The target is a RuvC-like resolvase from Trinavirus, a relative of the nucleases that cleave branched DNA junctions. The binding site is largely helical. Small and hydrophobic residues form its centre, with a loop on one side and several charged side chains around the rim.

Target sequence: MGIDCSTNSLAYGVVEDGKLITHGEIMFYGKDIHARLVDARKKTEANIALFDVDFIVWEQAVMVRSIAVAIKMAEVFGAVKSVILEGSAVHQFTPIQWQEAIGNPVIKGNARKLWAAKRPELKTKSQIDTAVRKYRKQITMDWVEKNYGLKAANDNISDAVAIAHVGHLRLVKKNG

The starting design is a minibinder of 63 residues in three helices: SKKERRELLYYFFLKQDALQILSEAAKTASDDEKKQIQSLMEKIKKAKNAKEVFKLLQDFLNS

Predicted structure:
Amino acid sequence: MGIDCSTNSLAYGVVEDGKLITHGEIMFYGKDIHARLVDARKKTEANIALFDVDFIVWEQAVMVRSIAVAIKMAEVFGAVKSVILEGSAVHQFTPIQWQEAIGNPVIKGNARKLWAAKRPELKTKSQIDTAVRKYRKQITMDWVEKNYGLKAANDNISDAVAIAHVGHLRLVKKNG
Amino acid sequence: SKKERRELLYYFFLKQDALQILSEAAKTASDDEKKQIQSLMEKIKKAKNAKEVFKLLQDFLNS
């Protein structure tokens, strides 16, 4: 099972023998952080514990915008992991690792300059950053559609399926 | 018990993820913020349970 977890949700995909078995997204709600953590643990146990999987593949956090987001991520991730990691082997990939494995490497340096030069309407660093992120999300969504036949409702589900794919290749088939 | 095992797992993962994620946030922080993050990380390393780690994180947010 591949997991793309945020402060607000958990997206998942289950891959077996190169086939997408199931996918979904769980939303976390609460009036405060305590209530949200209770909801996250409850929903994760109820929805994820139903899947009998050999491996859980988690996306490791490596880029954080603010300390407040970082703290909330750690709190939510700790709560979710505490209920899903009792019975399955767990592996983590960075975003760079799984994205490179599906042919979606970071667009940086001269490649970024050339990419942006083709799009003169993007005038600020912030505009370029937003557009590159959207472009790269679409690459993952197109890849998941091509390889698993899924037109995902959102990019979180596509990311979770791609993470599950990379976990399947690296851990089950040992295809490196 | 199941409840006790979950709290030990929560402590372990909360501490591990907090230290890793705060370390990433410190890489792009200002010098003043970096010092605050590093001080928090040192306190988290000394924490003995999930309740202590969680309190340290929440106190930092509310400071």
């Amino acid at each position: 099972m591949g997991i793309d977890c945020s402060t607000n949700s958990l997206a998942y995909g289950v891959v077996e023998d190169g086939k997408l078995i199931t996918h979904g997204e769980i939303m976390f709600y609460g009036k405060d952080i305590h209530a949200r953590l209770v909801d996250a643990r409850k929903k994760t146990e109820a929805n994820i514990a139903l899947f009998d999987v050999d491996f859980i593949v988690w996306e490791q956090a490596v880029m954080v915008r603010s300390i407040a987001v970082a703290i909330k991520m750690a709190e939510v991730f700790g709560a979710v992991k505490s209920v899903i990691l009792e019975g399955s082997a767990v592996h983590q990939f960075t975003p760079i690792q799984w994205q490179e494995a599906i042919g979606n490497p970071v667009i940086k340096g001269n490649a970024r300059k050339l990419w942006a030069a083709k799009r003169p309407e993007l005038k600020t660093k912030s505009q370029i950053d937003t557009a590159v992120r959207k472009y790269r999300k679409q690459i993952t969504m197109d890849w998941v559609e091509k390889n698993y036949g899924l037109k995902a409702a959102n990019d979180n589900i596509s990311d979770a399926v791609a993470i599950a794919h990379v976990g399947h290749l690296r851990l089950v088939k040992k295809n490196g | 018990s199941k409840k006790e095992r979950r709290e030990l797992l929560y402590y372990f993962f909360l501490k591990q993820d907090a230290l890793q994620i705060l370390s990433e946030a410190a890489k792009t922080a200002s010098d003043d913020e970096k010092k605050q993050i590093q001080s928090l990380m040192e306190k988290i390393k000394k924490a003995k349970n999930a309740k202590e780690v969680f309190k340290l994180l929440q106190d930092f947010l509310n400071s």

Binder helix 1 provides most of the interface, running from target R41, E45 and E86, across A74, G78 and A79, to the loop from Q60 to V64. Helix 2 touches target I67, while helix 3 covers I71 and E75 and reaches H34 and L37. All structures here are computed, and every statement about binding rests on a predicted score for the interface rather than a measurement. Each trial mutates the template, meaning the best design so far, and is compared with it.

## Trial 1: L61A

L61A, near the end of helix 3, improves predicted binding. Leucine lies against target A68 and I71, whereas alanine reaches only I71. Elsewhere, binder Y10 gains contact with target R41. The large side chain appears unnecessary, although the local contacts do not explain why a smaller one is preferred. L61A enters the template.

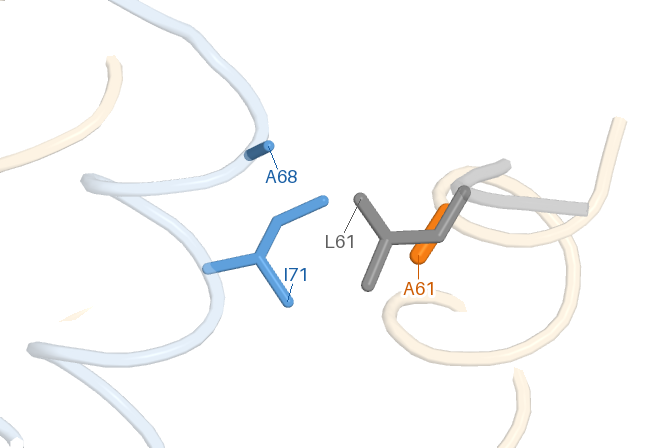
L61A beside target A68 and I71, with the old side chain in gray, the new one in orange and target residues in blue. Throughout, dashed lines are the polar contacts of just the one model drawn; the text goes by what most predictions agree on, which may be fewer bonds.

## Trial 2: L9E, A25Q and E33G

Together, L9E, A25Q and E33G greatly reduce predicted binding. On helix 1, E9 keeps leucine's contact with target S82 but also meets E86, where like charges may repel. Binder Q25 adds a hydrogen bond to the target V64 backbone and contacts with I67 and A70. Binder G33 loses touch with target I67, and R6 loses its salt bridge to target E86. Charge repulsion is plausible but not isolated, and the template stays as it is.

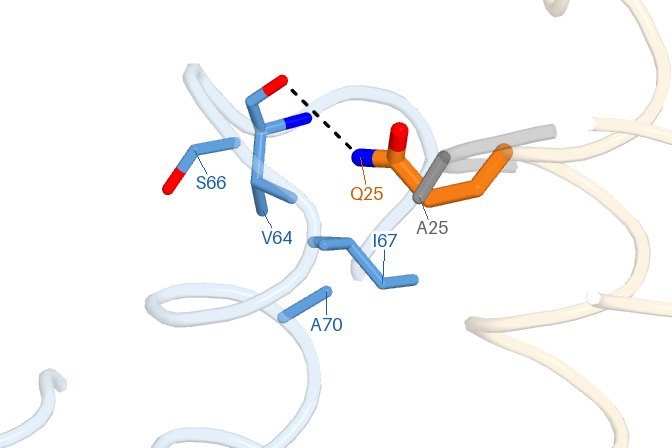
A25Q with target V64, S66, I67 and A70.

## Trial 3: F13Y and I21L

The helix 1 mutations F13Y and I21L give a better predicted binder. Tyrosine rests against target K81 and L85, as phenylalanine does. Binder L21 gives up target A61 and V64 but keeps the hydrophobic patch of A70, M73, A74 and F77. Leucine's shape may suit this patch better, though either mutation could be responsible. Both are carried forward.

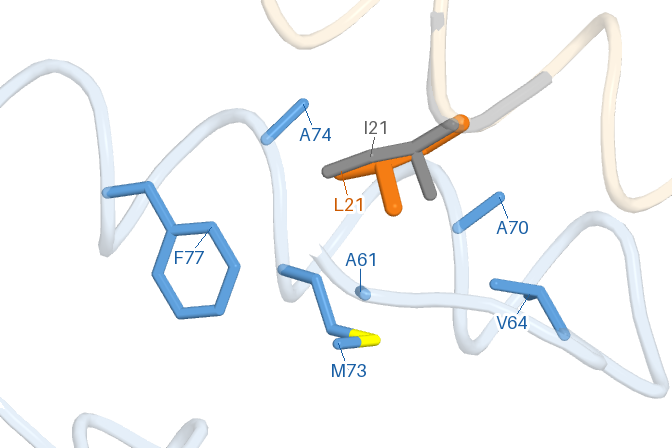
I21L among target A61, V64, A70, M73, A74 and F77.

## Trial 4: L9R and Y10F

L9R with Y10F is predicted to strengthen binding. Where leucine simply touches target S82, arginine adds a hydrogen bond to its backbone and a salt bridge to E86. Binder F10 keeps the ring against target R41, G78 and A79, suggesting that the hydroxyl is dispensable. A preference for positive charge near target E86 would also fit trial 2. The template takes both mutations.

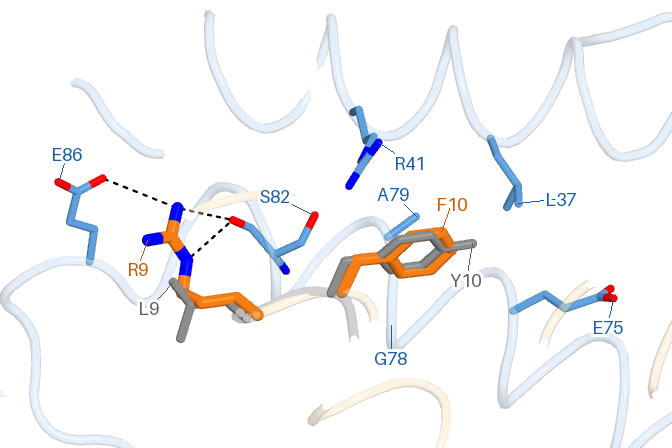
Y10F and L9R with target residues including R41, G78, A79, S82 and E86.

## Trial 5: L8R, Q20Y and E24L

Predicted binding is improved by L8R, Q20Y and E24L, all on helix 1. Position 8 makes no lasting target contact with either side chain. Binder Y20 keeps contact with target Q60 and adds a hydrogen bond to the A61 backbone, while position 24 shifts from target V64 to A61 and V62. Leucine probably suits this nonpolar loop better than glutamate, but the contributions are not separated. All three are retained.

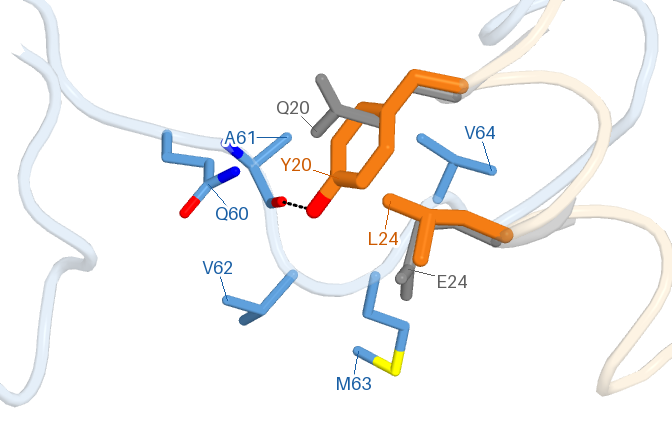
E24L and Q20Y along the target loop from Q60 to V64.

## Trial 6: R9T and L21D

R9T and L21D yield a poorer predicted binder. Threonine still touches target S82 but loses the backbone hydrogen bond and the contact with E86. Binder D21 loses target A74 and places a carboxylate against A70 and M73, where shedding water is likely to be costly. Either change could account for the decline, and neither is kept.

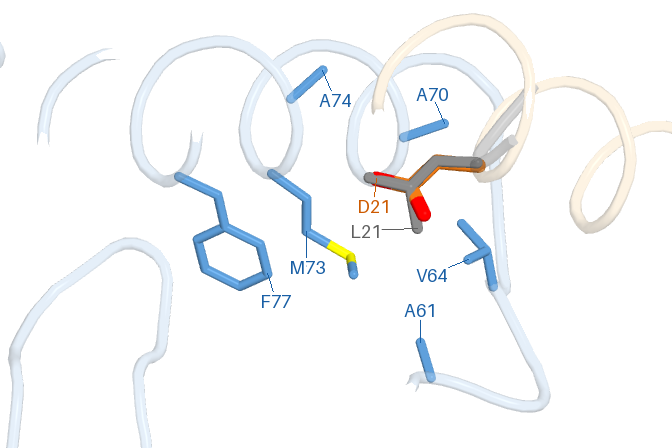
L21D with target residues including A70, M73, A74 and F77.

## Trial 7: K2R, Y13M and A25V

K2R, Y13M and A25V leave predicted binding essentially unchanged. Arginine preserves the salt bridge to target E45, and methionine covers target K81 and L85, so position 13 may not need a ring. Binder V25 extends alanine's contact with target I67 to V64 and S66 without evident benefit. The template is not updated.

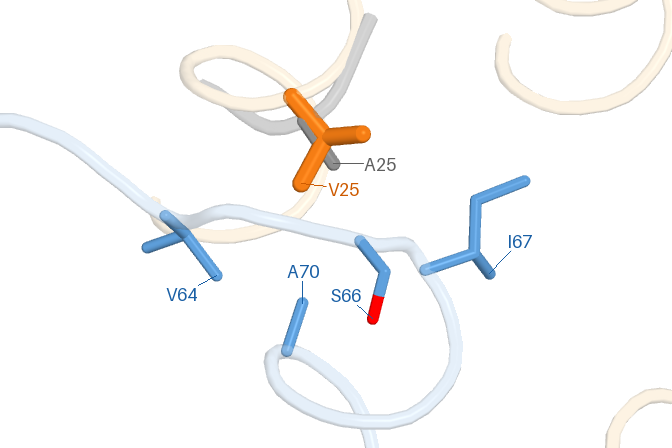
A25V near target V64, S66, I67 and A70.

## Trial 8: L22I, I37V and Q58Y

The design with L22I, I37V and Q58Y is about equal to the template by the score. Binder I22 settles against target I71, which leucine only grazes, and V37 on helix 2 maintains contact with target I67. On helix 3, Y58 trades a hydrogen bond to target E75 for packing against I33. These changes may be individually minor or may cancel, and none is adopted.

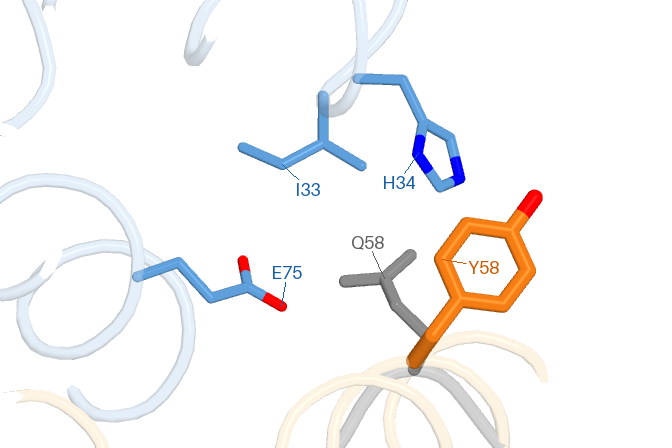
Q58Y with target I33, H34 and E75.

## Trial 9: A25G and E33R

A25G and E33R have no clear effect on predicted binding. Both original residues touch target I67, whereas glycine only brushes V64 and I67, and arginine finds no stable partner on the target. The original contacts therefore seem to contribute little. The template remains the same.

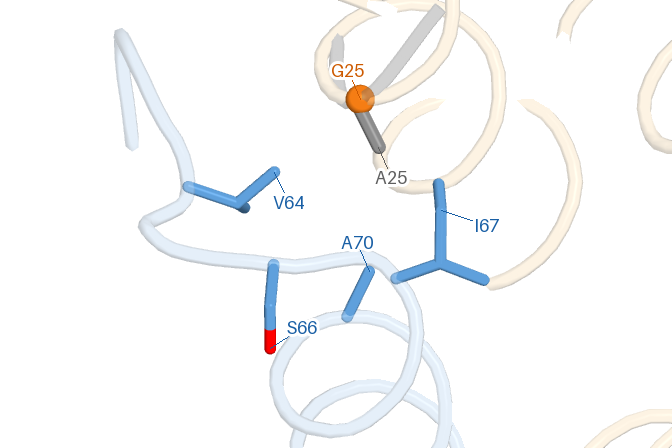
A25G beside target V64, S66, I67 and A70.

## Trial 10: E7Y and L14F

E7Y combined with L14F is predicted to weaken binding sharply. Tyrosine removes the salt bridge to target R41 and makes no lasting contact in its place. In the middle of helix 1, L14 fits against target A74 and E75, but phenylalanine retains only A74. A rigid ring may fit poorly so close to the target helix, although this trial alone cannot separate the mutations. Both are discarded.

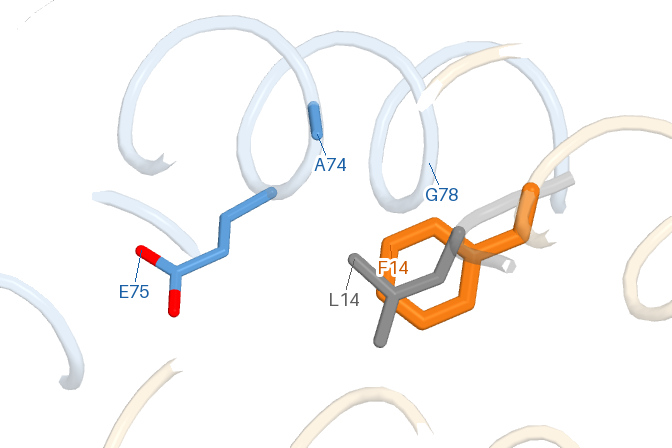
L14F opposite target A74, E75 and G78.

## Trial 11: F60V

With F60V, predicted binding is about the same. Phenylalanine on helix 3 spans target I67 and I71, while valine reaches only I71. Covering I67 from this position appears to matter little. The template keeps F60.

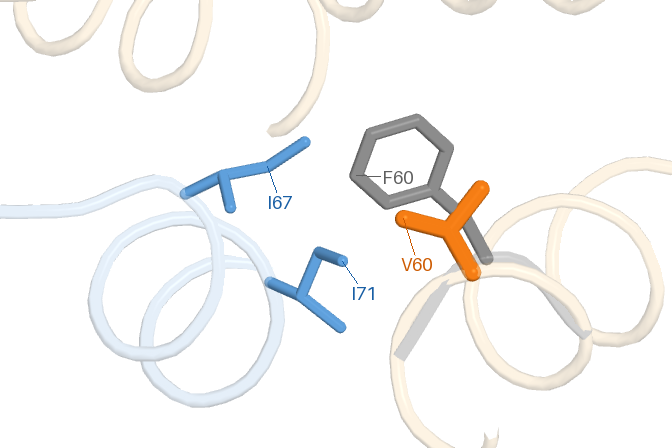
F60V with target I67 and I71.

## Trial 12: F60A

F60A gives a predicted binder comparable to the template. Alanine loses the ring's contact with target I67 and scarcely reaches I71. Together with the valine result, this suggests that even a large hydrophobic residue at the interface can be dispensable. The mutation is not carried forward.

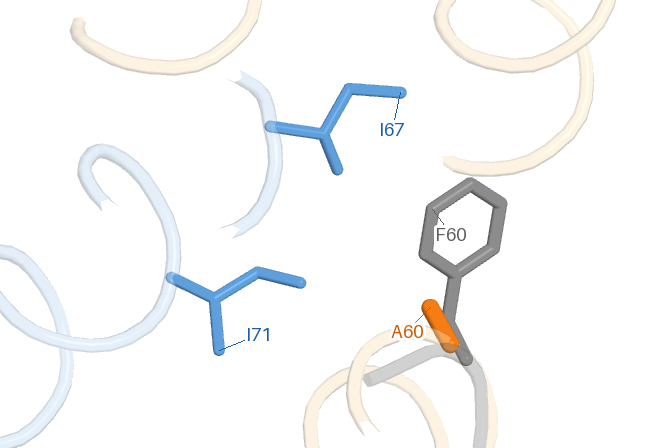
F60A with target I67 and I71.

## Trial 13: D17E

Predicted binding is effectively unchanged by D17E on helix 1. Both acids touch target A74 and form a salt bridge with K81, and the longer glutamate also lies against F77 and K81. The charge pairing seems to tolerate either length, and D17 stays.

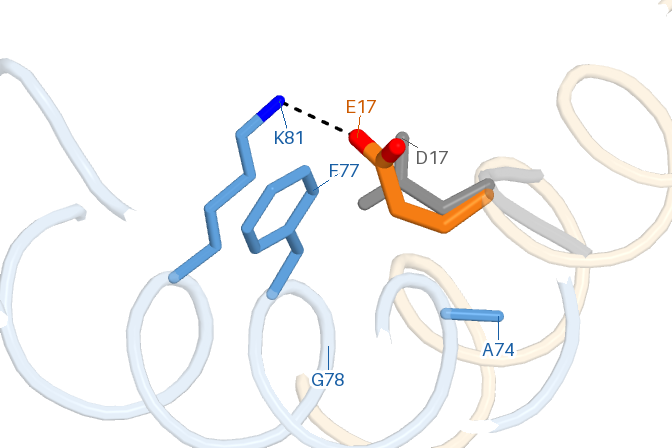
D17E among target A74, F77, G78 and K81.

## Trial 14: R6Q and E33Q

R6Q and E33Q make no appreciable difference to predicted binding. Near the start of helix 1, Q6 replaces the salt bridge to target E45 with a hydrogen bond and loses contact with V83. Binder Q33 still touches target I67. Neutral polar residues appear adequate at both positions, but neither enters the template.

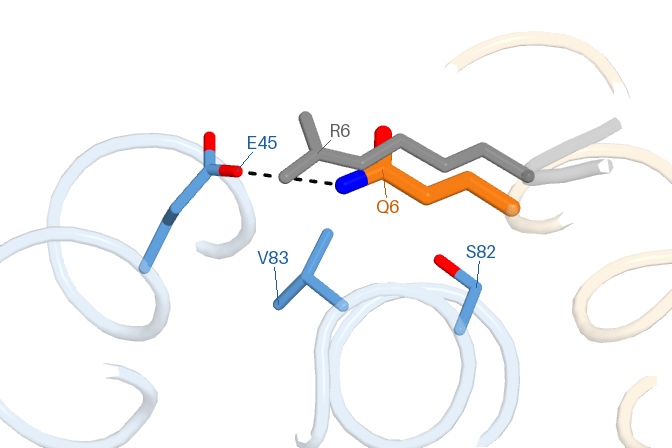
R6Q near target E45, S82 and V83.

## Trial 15: F10Q, Y20N and L24F

The combination of F10Q, Y20N and L24F is far inferior by the score. Binder Q10 hydrogen-bonds to target R41 and touches S82, but leaves G78 and A79, whose small size offers a ring a close approach. Binder N20 loses target Q60 and the hydrogen bond to A61, and F24 keeps target V62 but not A61. Lost packing in two regions probably outweighs the new polar contact. None of the mutations is retained.

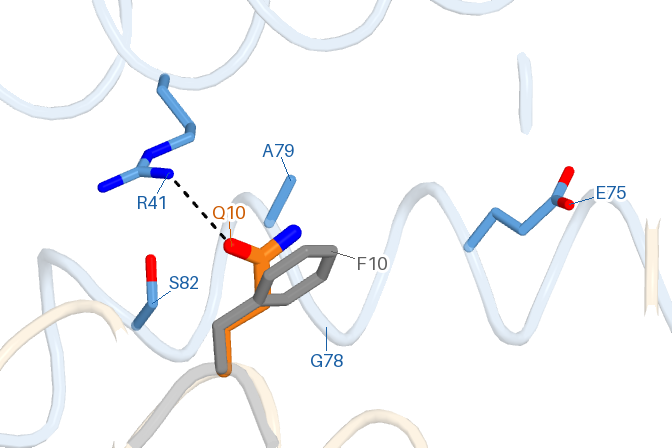
F10Q with target R41, E75, G78, A79 and S82.

## Trial 16: A18D

A18D alone greatly reduces predicted binding. Alanine on helix 1 makes only glancing contact with target A74, whereas aspartate sits against it. The likely cost is a larger, charged group in a tight nonpolar space, with no salt bridge to compensate. A residue with little contact can thus still be tightly constrained. The template keeps A18.

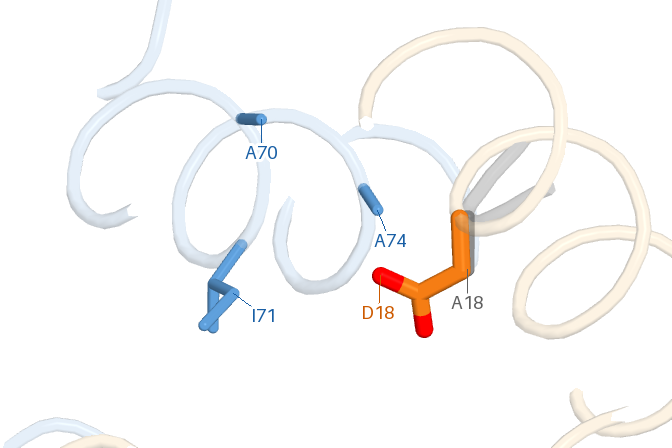
A18D facing target A70, I71 and A74.

## Trial 17: E7Y and L22S

E7Y paired with L22S leaves predicted binding roughly unchanged. The salt bridge to target R41 again disappears, and serine, like leucine, only skims target I67 and A70. Since E7Y is tolerated here, L14F becomes the likelier cause of the decline in trial 10. The template is unaltered.

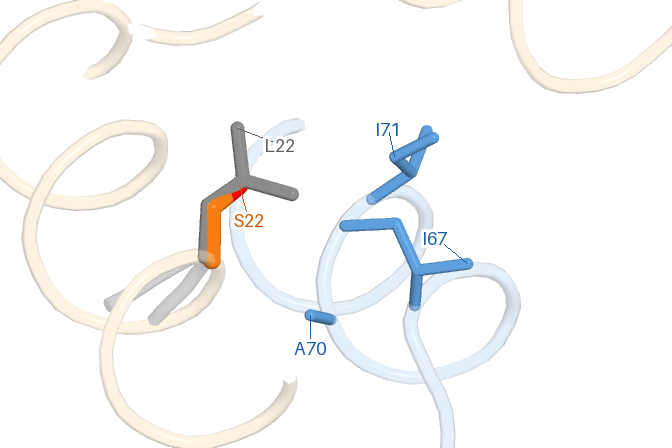
L22S near target I67, A70 and I71.

## Trial 18: L14V and A25L

L14V and A25L produce a much poorer predicted binder. The shorter valine keeps target A74 but loses E75, and binder F54 loses target I33 and L37. Binder L25 reaches target V64, S66 and I67, as the tolerated V25 does in trial 7. This points to position 14, although crowding by L25 cannot be excluded. Neither mutation is kept.

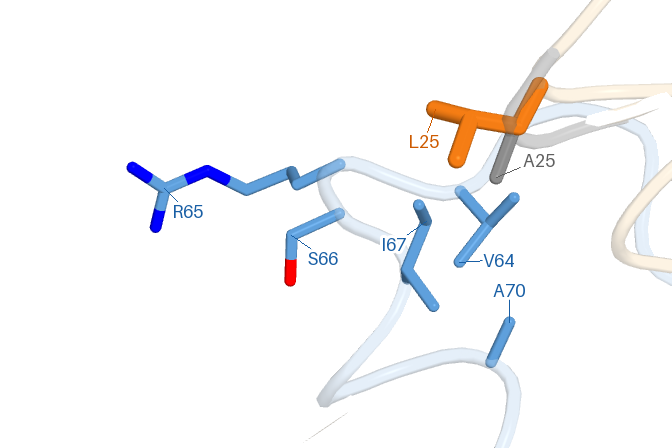
A25L with target V64, R65, S66, I67 and A70.

## The final design and the target's preferences

The best design is the template established in trial 5, which carries L8R, L9R, Y10F, F13Y, Q20Y, I21L, E24L and L61A. It is a far better predicted binder than the starting design, and its interface is modelled with confidence.

Final sequence: SKKERRERRFYFYLKQDALYLLSLAAKTASDDEKKQIQSLMEKIKKAKNAKEVFKLLQDFANS

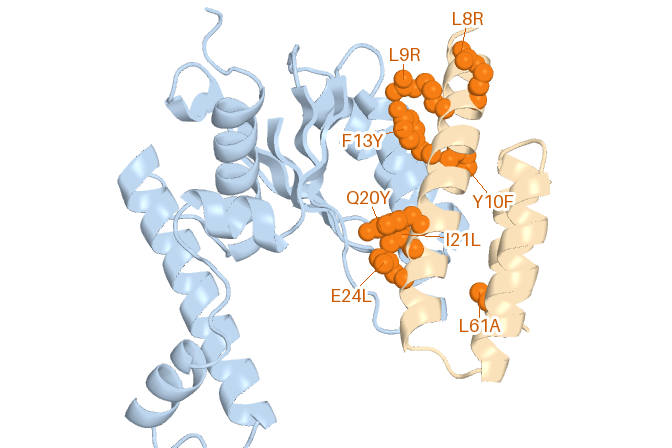
The final complex, with the target in pale blue, the binder in pale orange and side chains that differ from the start as orange spheres.

The predictions favor a closely fitted hydrophobic face on binder helix 1, though most positions are tested only in combination. This face has an aromatic ring at position 10 over target G78 and A79, leucine at 14 against target A74 and E75, a small uncharged residue at 18, and leucine at 21 on target A70, M73 and A74. Binder Y20 and L24 extend it onto the target loop.

Around this core, the favored design places arginine at position 9 beside target S82 and E86, and an acid of either length at 17 opposite target K81. Binder F54 covers target I33, H34, L37 and E75, but its importance is untested. Binder positions 2, 6, 7, 13, 22, 33, 37, 58 and 60 each tolerate some substitution, position 25 accepts glycine or valine, and alanine is preferred to leucine at 61.

The predictions argue most directly against aspartate at binder position 18. With less certainty, they also disfavor acids at 9 and 21, phenylalanine or valine at 14, and smaller polar residues in place of the rings at 10 and 20.